The starting design was an 88-residue minibinder that lay with one strand along a strand of its target, tRNA-2-methylthio-N(6)-dimethylallyladenosine synthase from Eubacteriales.

Target sequence: MNRRYTKEQYLDLVAKIKKEIPDISLTTDIMVGFPGETEEDFMETMDVVRKVRYDAAYTFIYSKRTGTPAATMPDQVPEDIVKERFQRLLAEIQSISAELTKEDEGTIQEVLVEEINGQDESLVTGRLSNNLLVHFKGDTSLIGELVKVKLVECKGFYYMGELA

Starting binder sequence: QRRLRLRLRVNIEPYDDDDDEDSSLRLIDASVEPSPDGDFFLLTLQFEDSDGDRITNVMPVPPGATVRYSHHPFGFRIDIEVYVVELQ

Structure prediction before any mutation:
């Protein structure tokens, strides 16, 4: 099965899932710089990222260890190309994630309170149903409770909030 | 210099349990730095397999909260629990 056929099937599945579960949070892991990676391969990865619009995607950079026999294999991607690809991918992923996370700013969501925040003990940290974190004013009495929180400020991949 | 406290747990297991007796993946480096705007930290983890190939991963971590990640590179499952605070 060629990559483009599998890609089309994957994108169709994602579209169906989002239609059936509009609130779904999609995440993935993406590797850059694998042996034999071409610019065409990388651009197909970028196309998937742009079309799926993952809520979060985590990038791994592949490298051979210098001084091993495997480091001399002819299909290695040059280090400067890997770094350039990583930066392009990271910028796209972060832009999409920030846009999607920003969409819920100002809304009231249910948050499961898990702990006192270790950086600011006047705050508690809780978790949204999509696993994003929210920090808001509270104390130990809220730990373990499901509470309504206004998402006041999006910080890219977490929120500052207020009890609603 | 800013002082950080990092609490990190990493569990690495083969994804397919039938053919992994000769392969392994291990954590060889971990570092954390503040983001440029100071709103979060960046955790960088480097892993090495039995062939000497390396993968490097960068993850954002909010301050003072326990974050959990799960990744599936190279047929391994990597579960990460991390907590970072800046000390005064």
């Amino acid at each position: 099965m060629n990559r483009r056929y599998t890609k089309e099937q994957y994108l169709d599945l994602v579209a169906k899932i989002k239609k059936e579960i509009p609130d779904i949070s999609l995440t993935t892991d993406i590797m850059v710089g694998f042996p034999g990676e071409t610019e065409e391969d990388f651009m197909e990865t970028m196309d998937v990222v742009r079309k799926v619009r993952y809520d979060a995607a985590y990038t791994f950079i592949y490298s051979k260890r210098t001084g091993t026999p495997a480091a001399t294999m002819p299909d290695q991607v040059p280090e400067d190309i890997v770094k350039e690809r990583f930066q392009r991918l990271l910028a796209e992923i972060q832009s999409i994630s920030a846009e999607l996370t920003k969409e819920d700013e100002g809304t009231i969501q249910e948050v499961l309170v898990e702990e006192i925040n270790g950086q600011d003990e006047s705050l508690v940290t809780g978790r949204l149903s999509n696993n994003l974190l929210v920090h808001f004013k509270g104390d130990t009495s809220l730990i373990g409770e499901l509470v309504k929180v206004k998402l006041v400020e999006c910080k890219g991949f977490y929120y500052m909030g207020e009890l609603a | 210099q800013r002082r950080l406290r990092l609490r990190l747990r990493v569990n690495i297991e083969p994804y397919d349990d039938d053919d992994d007796e000769d392969s392994s993946l291990r954590l060889i480096d971990a570092s954390v730095e503040p983001s440029p705007d100071g709103d979060f930290f960046l955790l960088t983890l480097q892993f090495e397999d039995s062939d000497g190939d390396r993968i490097t991963n960068v993850m954002p971590v909010p301050p003072g909260a326990t974050v959990r990640y799960s990744h599936h590179p190279f047929g391994f499952r990597i579960d990460i629990e991390v907590y970072v605070v800046e000390l005064q």

All structures and binding outcomes here were computed, and none was tested by experiment.

Binder Gly52, Arg54 and Thr56, in strand 4, paired through backbone hydrogen bonds with target Arg65, Ser63 and Ile61. Alongside, binder Ile55, Tyr69, His71, Pro73 and Phe74 covered a hydrophobic patch of target Met31, Tyr58, Phe60 and Tyr62. The binder loop from Pro62 to Thr66 reached target Phe157, Tyr158 and the stretch from Glu115 to Gln119. Each design was made from the best so far, called the reference, and compared with it.

## Design 1: P60R/V85I/E86N

Binder Pro60 rested on target Phe157, Val85 lay against target Gly118 and Gln119, and the Glu86 backbone hydrogen-bonded to that glutamine. The model indicated that P60R/V85I/E86N left the interface about as strong, so the reference stayed. All three positions kept their partners and Arg60 also reached target Gln94, a gain perhaps offset by the loss of binder Gly52's backbone bond.

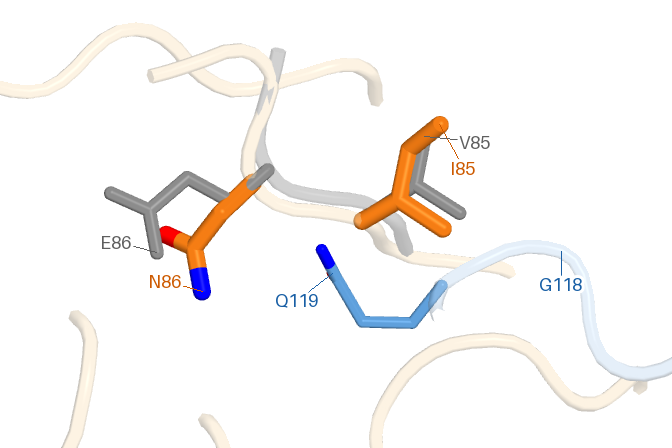
V85I and E86N beside target Gly118 and Gln119, with old side chains gray, new ones orange and target residues blue. Here and below, any dashes link polar atoms that lie close in one sampled model; the text counts only contacts that most of the models share.

## Design 2: F40D/V67Q

Binder Phe40, in a loop, touched target Phe157, while Val67 in strand 5 grazed target Leu133. Following F40D/V67Q, the complex was predicted to be more stable, and this became the reference. Asp40 still met target Phe157, and Gln67 brushed target Arg127, Leu133 and Phe157. These small changes did not explain the gain.

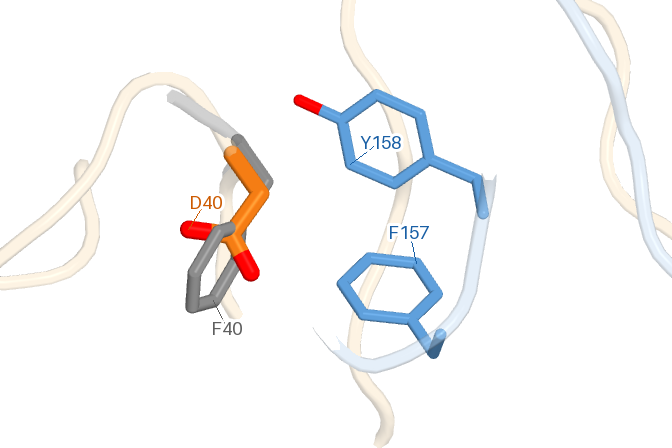
F40D beside target Phe157 and Tyr158.

## Design 3: E48H/G64D/H71G

Binder Glu48 grazed target Arg65, and the Gly64 backbone bonded to target Asn117 and Gly118. Binder His71 hydrogen-bonded to target Asp29 and lay on Tyr58 and Phe60. Predicted binding after E48H/G64D/H71G deteriorated sharply, and the mutations were dropped. His48 had no lasting contact, Asp64 lost the bond to target Gly118, and Gly71 only skimmed target Tyr58. Uncovering the aromatic patch and restricting a flexible loop glycine may both have hurt.

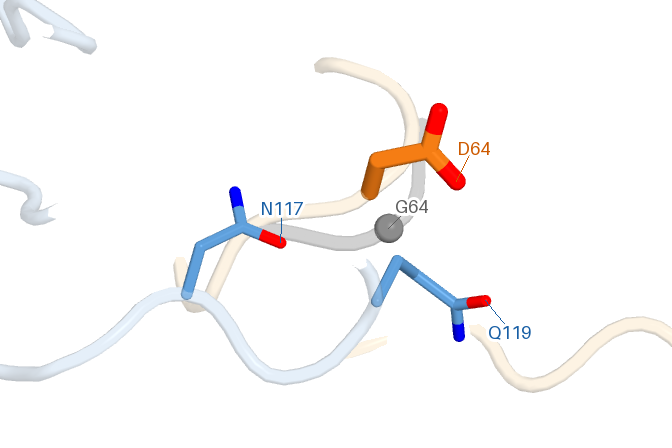
G64D near target Asn117 and Gln119, with the old binder laid onto the new pose.

## Design 4: V61T/A65Q

Binder Val61 lightly touched target Phe157, and Ala65 sat on target Thr125. Judged against the reference, the V61T/A65Q variant's modelled hold was far looser, and it was discarded. Thr61 made no steady contact. Gln65 added target Leu133 and a hydrogen bond to target His135, but binder Pro63 and Gly64 lost their backbone bonds to target Asn117. The longer side chain may have displaced the loop.

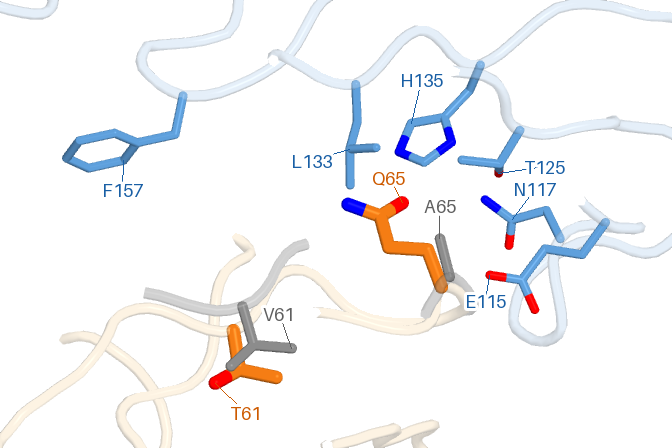
A65Q and V61T among target Asn117, Thr125, Leu133, His135 and Phe157.

## Design 5: G64S/R68S/E86N

The binder's Gly64 and Glu86 backbones bonded to the target loop from Asn117 to Gln119, and Arg68 formed a salt bridge with target Glu114. With G64S/R68S/E86N, the expected result was a large loss of binding, so the reference stood. The binder could not be placed reliably, leaving no contacts to interpret. Since E86N was tolerated in design 1, suspicion fell on the other two mutations.

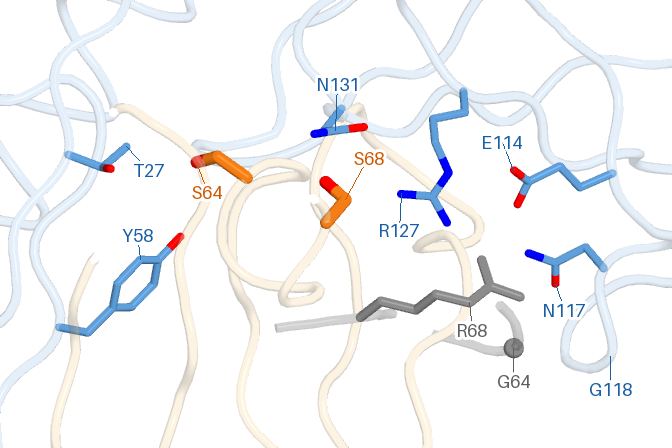
G64S and R68S near target Glu114, Asn117, Gly118 and Arg127, with the variant laid onto the earlier design's pose.

## Design 6: P60R/S70R/H71M

Binder Pro60 met target Phe157, Ser70 had no regular partner, and His71 contacted target Asp29, Tyr58 and Phe60. According to the model, P60R/S70R/H71M strengthened the interface, and all three were carried forward. Arg60 stayed on target Phe157, and Arg70 grazed target Tyr58. Met71 gave up the hydrogen bond to target Asp29 but kept both rings, which plausibly suited its flexible, nonpolar side chain. Binder Gln67 also gained a hydrogen bond to target Arg127. No single mutation could be credited.

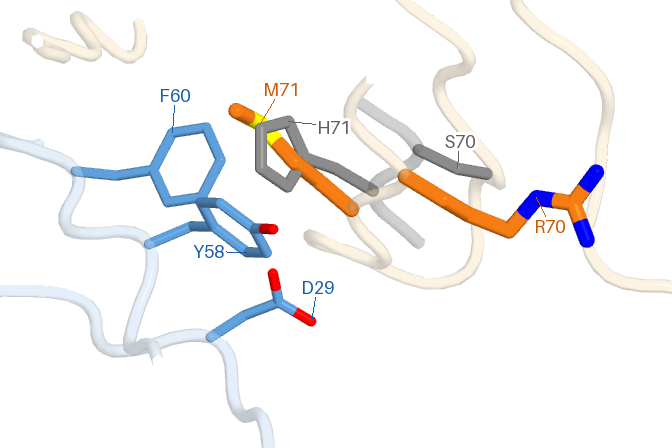
H71M and S70R beside target Asp29, Tyr58 and Phe60.

## Design 7: I55L/Y83K

Binder Ile55 nestled among target Met31, Phe60 and Tyr62, while Tyr83 in strand 6 skimmed target Glu115 and Gly118. After I55L/Y83K, the computed complex was about equally stable, and neither mutation was kept. Leu55 covered the same patch. Lys83 formed a salt bridge with target Glu115, which may have gained little because pairing charges costs them some hydration.

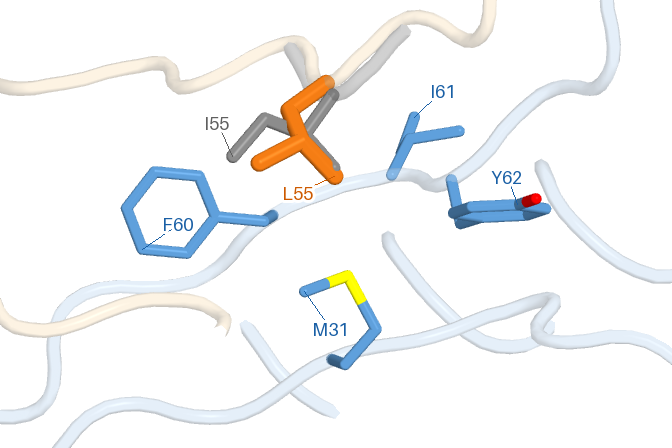
I55L against target Met31, Phe60 and Tyr62.

## Design 8: I55F/R60W

Binder Ile55 occupied the hydrophobic patch, and Arg60 leaned on target Phe157. Predicted binding after I55F/R60W remained comparable, leaving the reference unchanged. Phe55 retained the same partners, and Trp60 extended to target Leu90 and Gln94. However, binder Asp40 and Pro62 came off target Phe157, so the larger rings seemed to trade one contact for another.

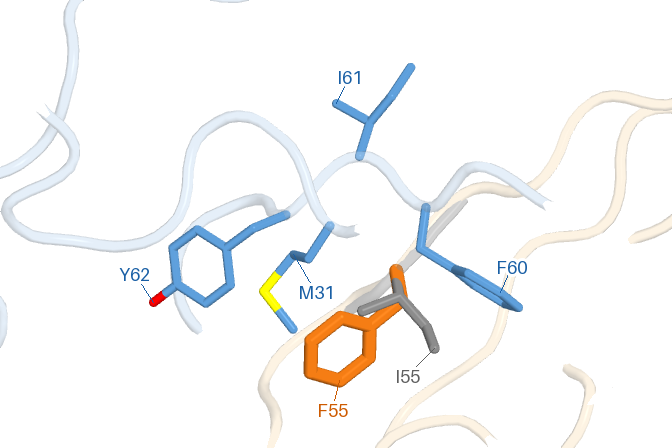
I55F against target Met31, Phe60 and Tyr62.

## Design 9: Y69R/P73D/F74A

Binder Tyr69 lay on target Tyr58, Pro73 on target Phe60, and Phe74 on target Met31, Phe34 and Tyr62. The Y69R/P73D/F74A variant's predicted grip was looser than the reference's, and it was set aside. Arg69 hydrogen-bonded to target Tyr58 and Asp73 still met target Phe60, but Ala74 fell out of contact. Removing a ring and placing a charge against the hydrophobic patch were both likely costs.

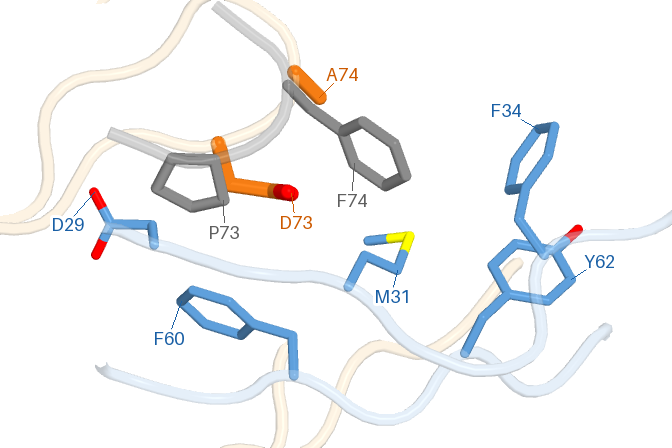
P73D and F74A near target Met31, Phe34, Phe60 and Tyr62.

## Design 10: D53N/V58P/F74M

In strand 4, binder Asp53 hydrogen-bonded to target Tyr62 and formed a salt bridge with target Lys64, while Val58 touched target Phe86. Binder Phe74 covered target Met31, Phe34 and Tyr62. D53N/V58P/F74M brought an improvement in predicted binding and became the reference. Asn53 kept the hydrogen bond and exchanged target Lys64 for Ala70. Pro58 stayed on target Phe86, Met74 retained only target Met31, and binder Pro62 gained target Leu133. The salt bridge appeared dispensable, though the source of the gain was unclear.

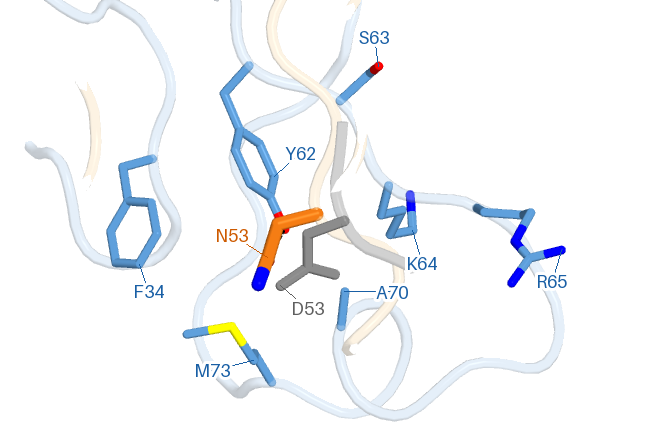
D53N among target Tyr62, Lys64 and Ala70.

## Design 11: P63V/P73F/Y83Q

Binder Pro63 lay against target Gln119 and Tyr158, its backbone bonded to target Asn117. Binder Pro73 met target Phe60, and Tyr83 grazed target Glu115 and Gly118. In the model, P63V/P73F/Y83Q greatly weakened the interface and was rejected. Phe73 added target Met31 and Gln83 changed little, but Val63 kept only target Gln119. Binder Gln67 also lost its bonds to target Asn131. The rigid proline at 63 may have been shaping its loop.

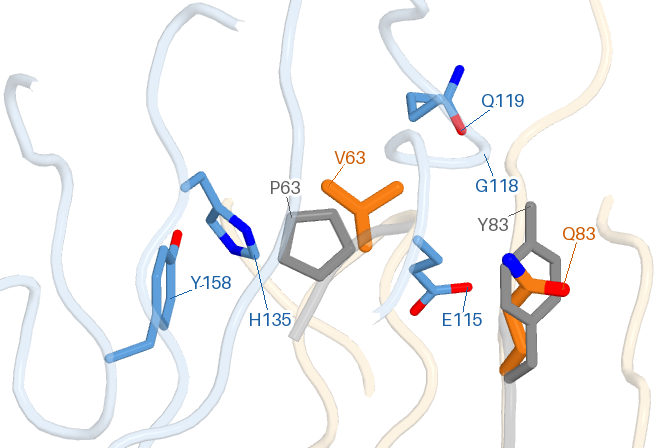
P63V and Y83Q near target Glu115, Gly118, Gln119 and Tyr158.

## Design 12: P58T/R68L/P73G

Binder Pro58 and Pro73 rested on target Phe86 and Phe60, respectively. Binder Arg68 paired with target Glu114 and bonded through its backbone to target Asn131. Following P58T/R68L/P73G, the modelled complex was less stable, and the reference remained. Thr58 and Gly73 both left their rings, while Leu68 touched only target Arg127. Removing the like charge near that arginine apparently could not repay the lost packing and salt bridge.

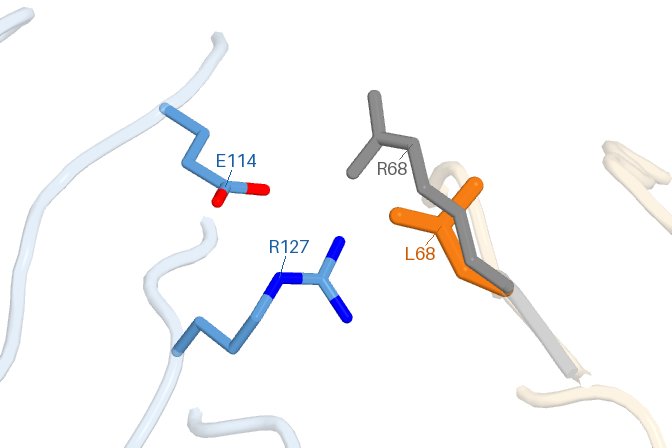
R68L beside target Glu114 and Arg127.

## Design 13: E48W/Q67Y

Binder Glu48, in strand 3, formed a salt bridge with target Arg65, and Gln67 hydrogen-bonded to target Arg127 and Asn131. Computed binding after E48W/Q67Y deteriorated greatly, and neither mutation was retained. Trp48 found no stable partner, Tyr67 merely brushed target Leu133, and binder Arg68 lost its salt bridge. Bulky rings probably could not reproduce these polar interactions.

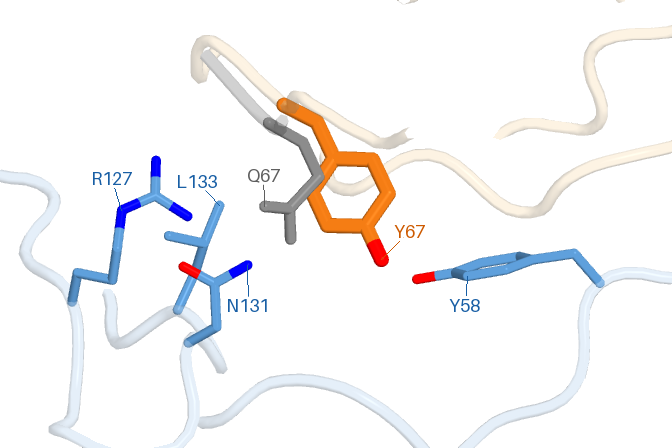
Q67Y among target Arg127, Asn131 and Leu133.

## Design 14: N53D/N57S/E86R

Binder Asn53 contacted target Tyr62 and Ala70, Asn57 bonded to the target Thr59 backbone, and the Glu86 backbone bonded to target Gln119. Against the reference, the N53D/N57S/E86R variant's expected hold was looser, so it was dropped. All three positions kept their hydrogen bonds, but Asp53 lost target Ala70 without regaining its salt bridge. Together with design 10, this suggested a preference for neutral asparagine at 53, although neither design isolated it.

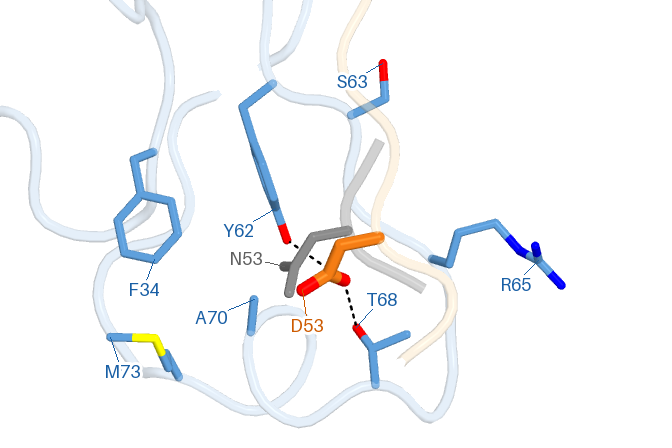
N53D near target Tyr62, Arg65 and Ala70.

## Design 15: R60L/P63H/T66N

Binder Arg60 touched target Phe157, Pro63 met target Asn117, Gln119 and Tyr158, and Thr66 hydrogen-bonded to target Glu115 and Arg127. Taking on R60L/P63H/T66N led to a predicted loss of binding, and the reference was kept. Leu60 and Asn66 preserved their contacts, but His63 lost target Tyr158, and binder Gln67 and Arg68 lost their bonds to target Asn131. As in design 11, replacing Pro63 may have disturbed both the loop and the following strand.

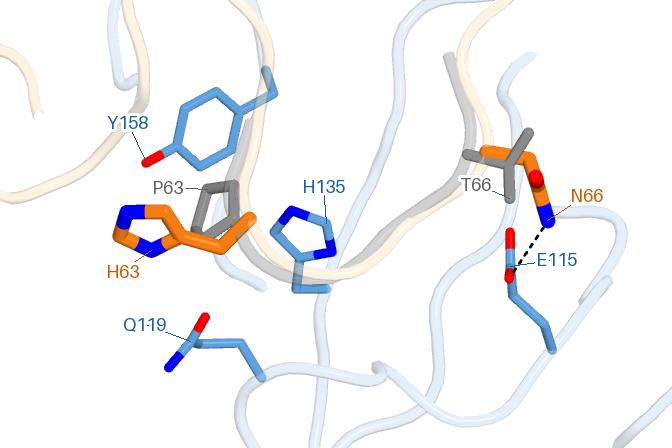
T66N and P63H near target Glu115, Gln119 and Tyr158.

## What the target wants from a binder

Design 10 was the best overall, carrying F40D/D53N/V58P/P60R/V67Q/S70R/H71M/F74M. Its interface was confidently modelled, and its predicted binding was far better than the starting design's.

Final binder sequence: QRRLRLRLRVNIEPYDDDDDEDSSLRLIDASVEPSPDGDDFLLTLQFEDSDGNRITNPMRVPPGATQRYRMHPMGFRIDIEVYVVELQ

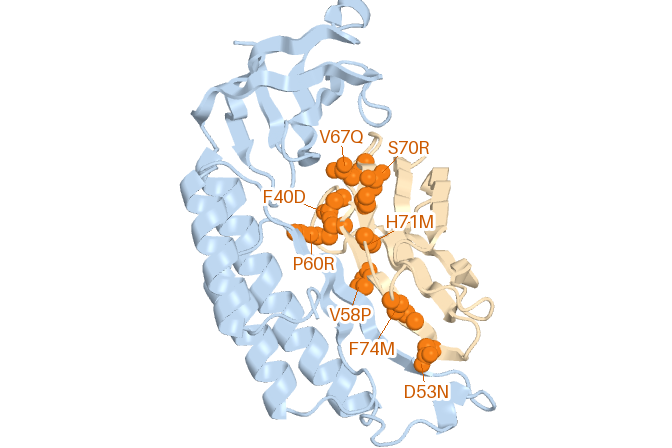
The final complex, with the target pale blue, the binder pale orange and side chains that differ from the start as orange spheres.

The predictions favored a binder whose strand 4 paired with target Ile61 to Arg65, with asparagine at binder position 53. They also favored nonpolar cover for target Met31, Tyr58 and Phe60, supplied by binder Ile55, Tyr69, Met71, Pro73 and Met74. Position 55 accepted leucine or phenylalanine too, and position 60 met target Phe157 with varied side chains. In the binder loop, the preferred residues were rigid Pro63 and small Gly64 and Ala65. Polar partners completed the site: binder Gln67 for target Arg127 and Asn131, Arg68 for target Glu114, and Glu48 for target Arg65.

Because mutations came in groups, these preferences remained inferences. The predictions argued against replacing binder Pro63, enlarging positions 64 or 65, stripping side chains from the hydrophobic patch, or putting aromatic rings at 48 and 67.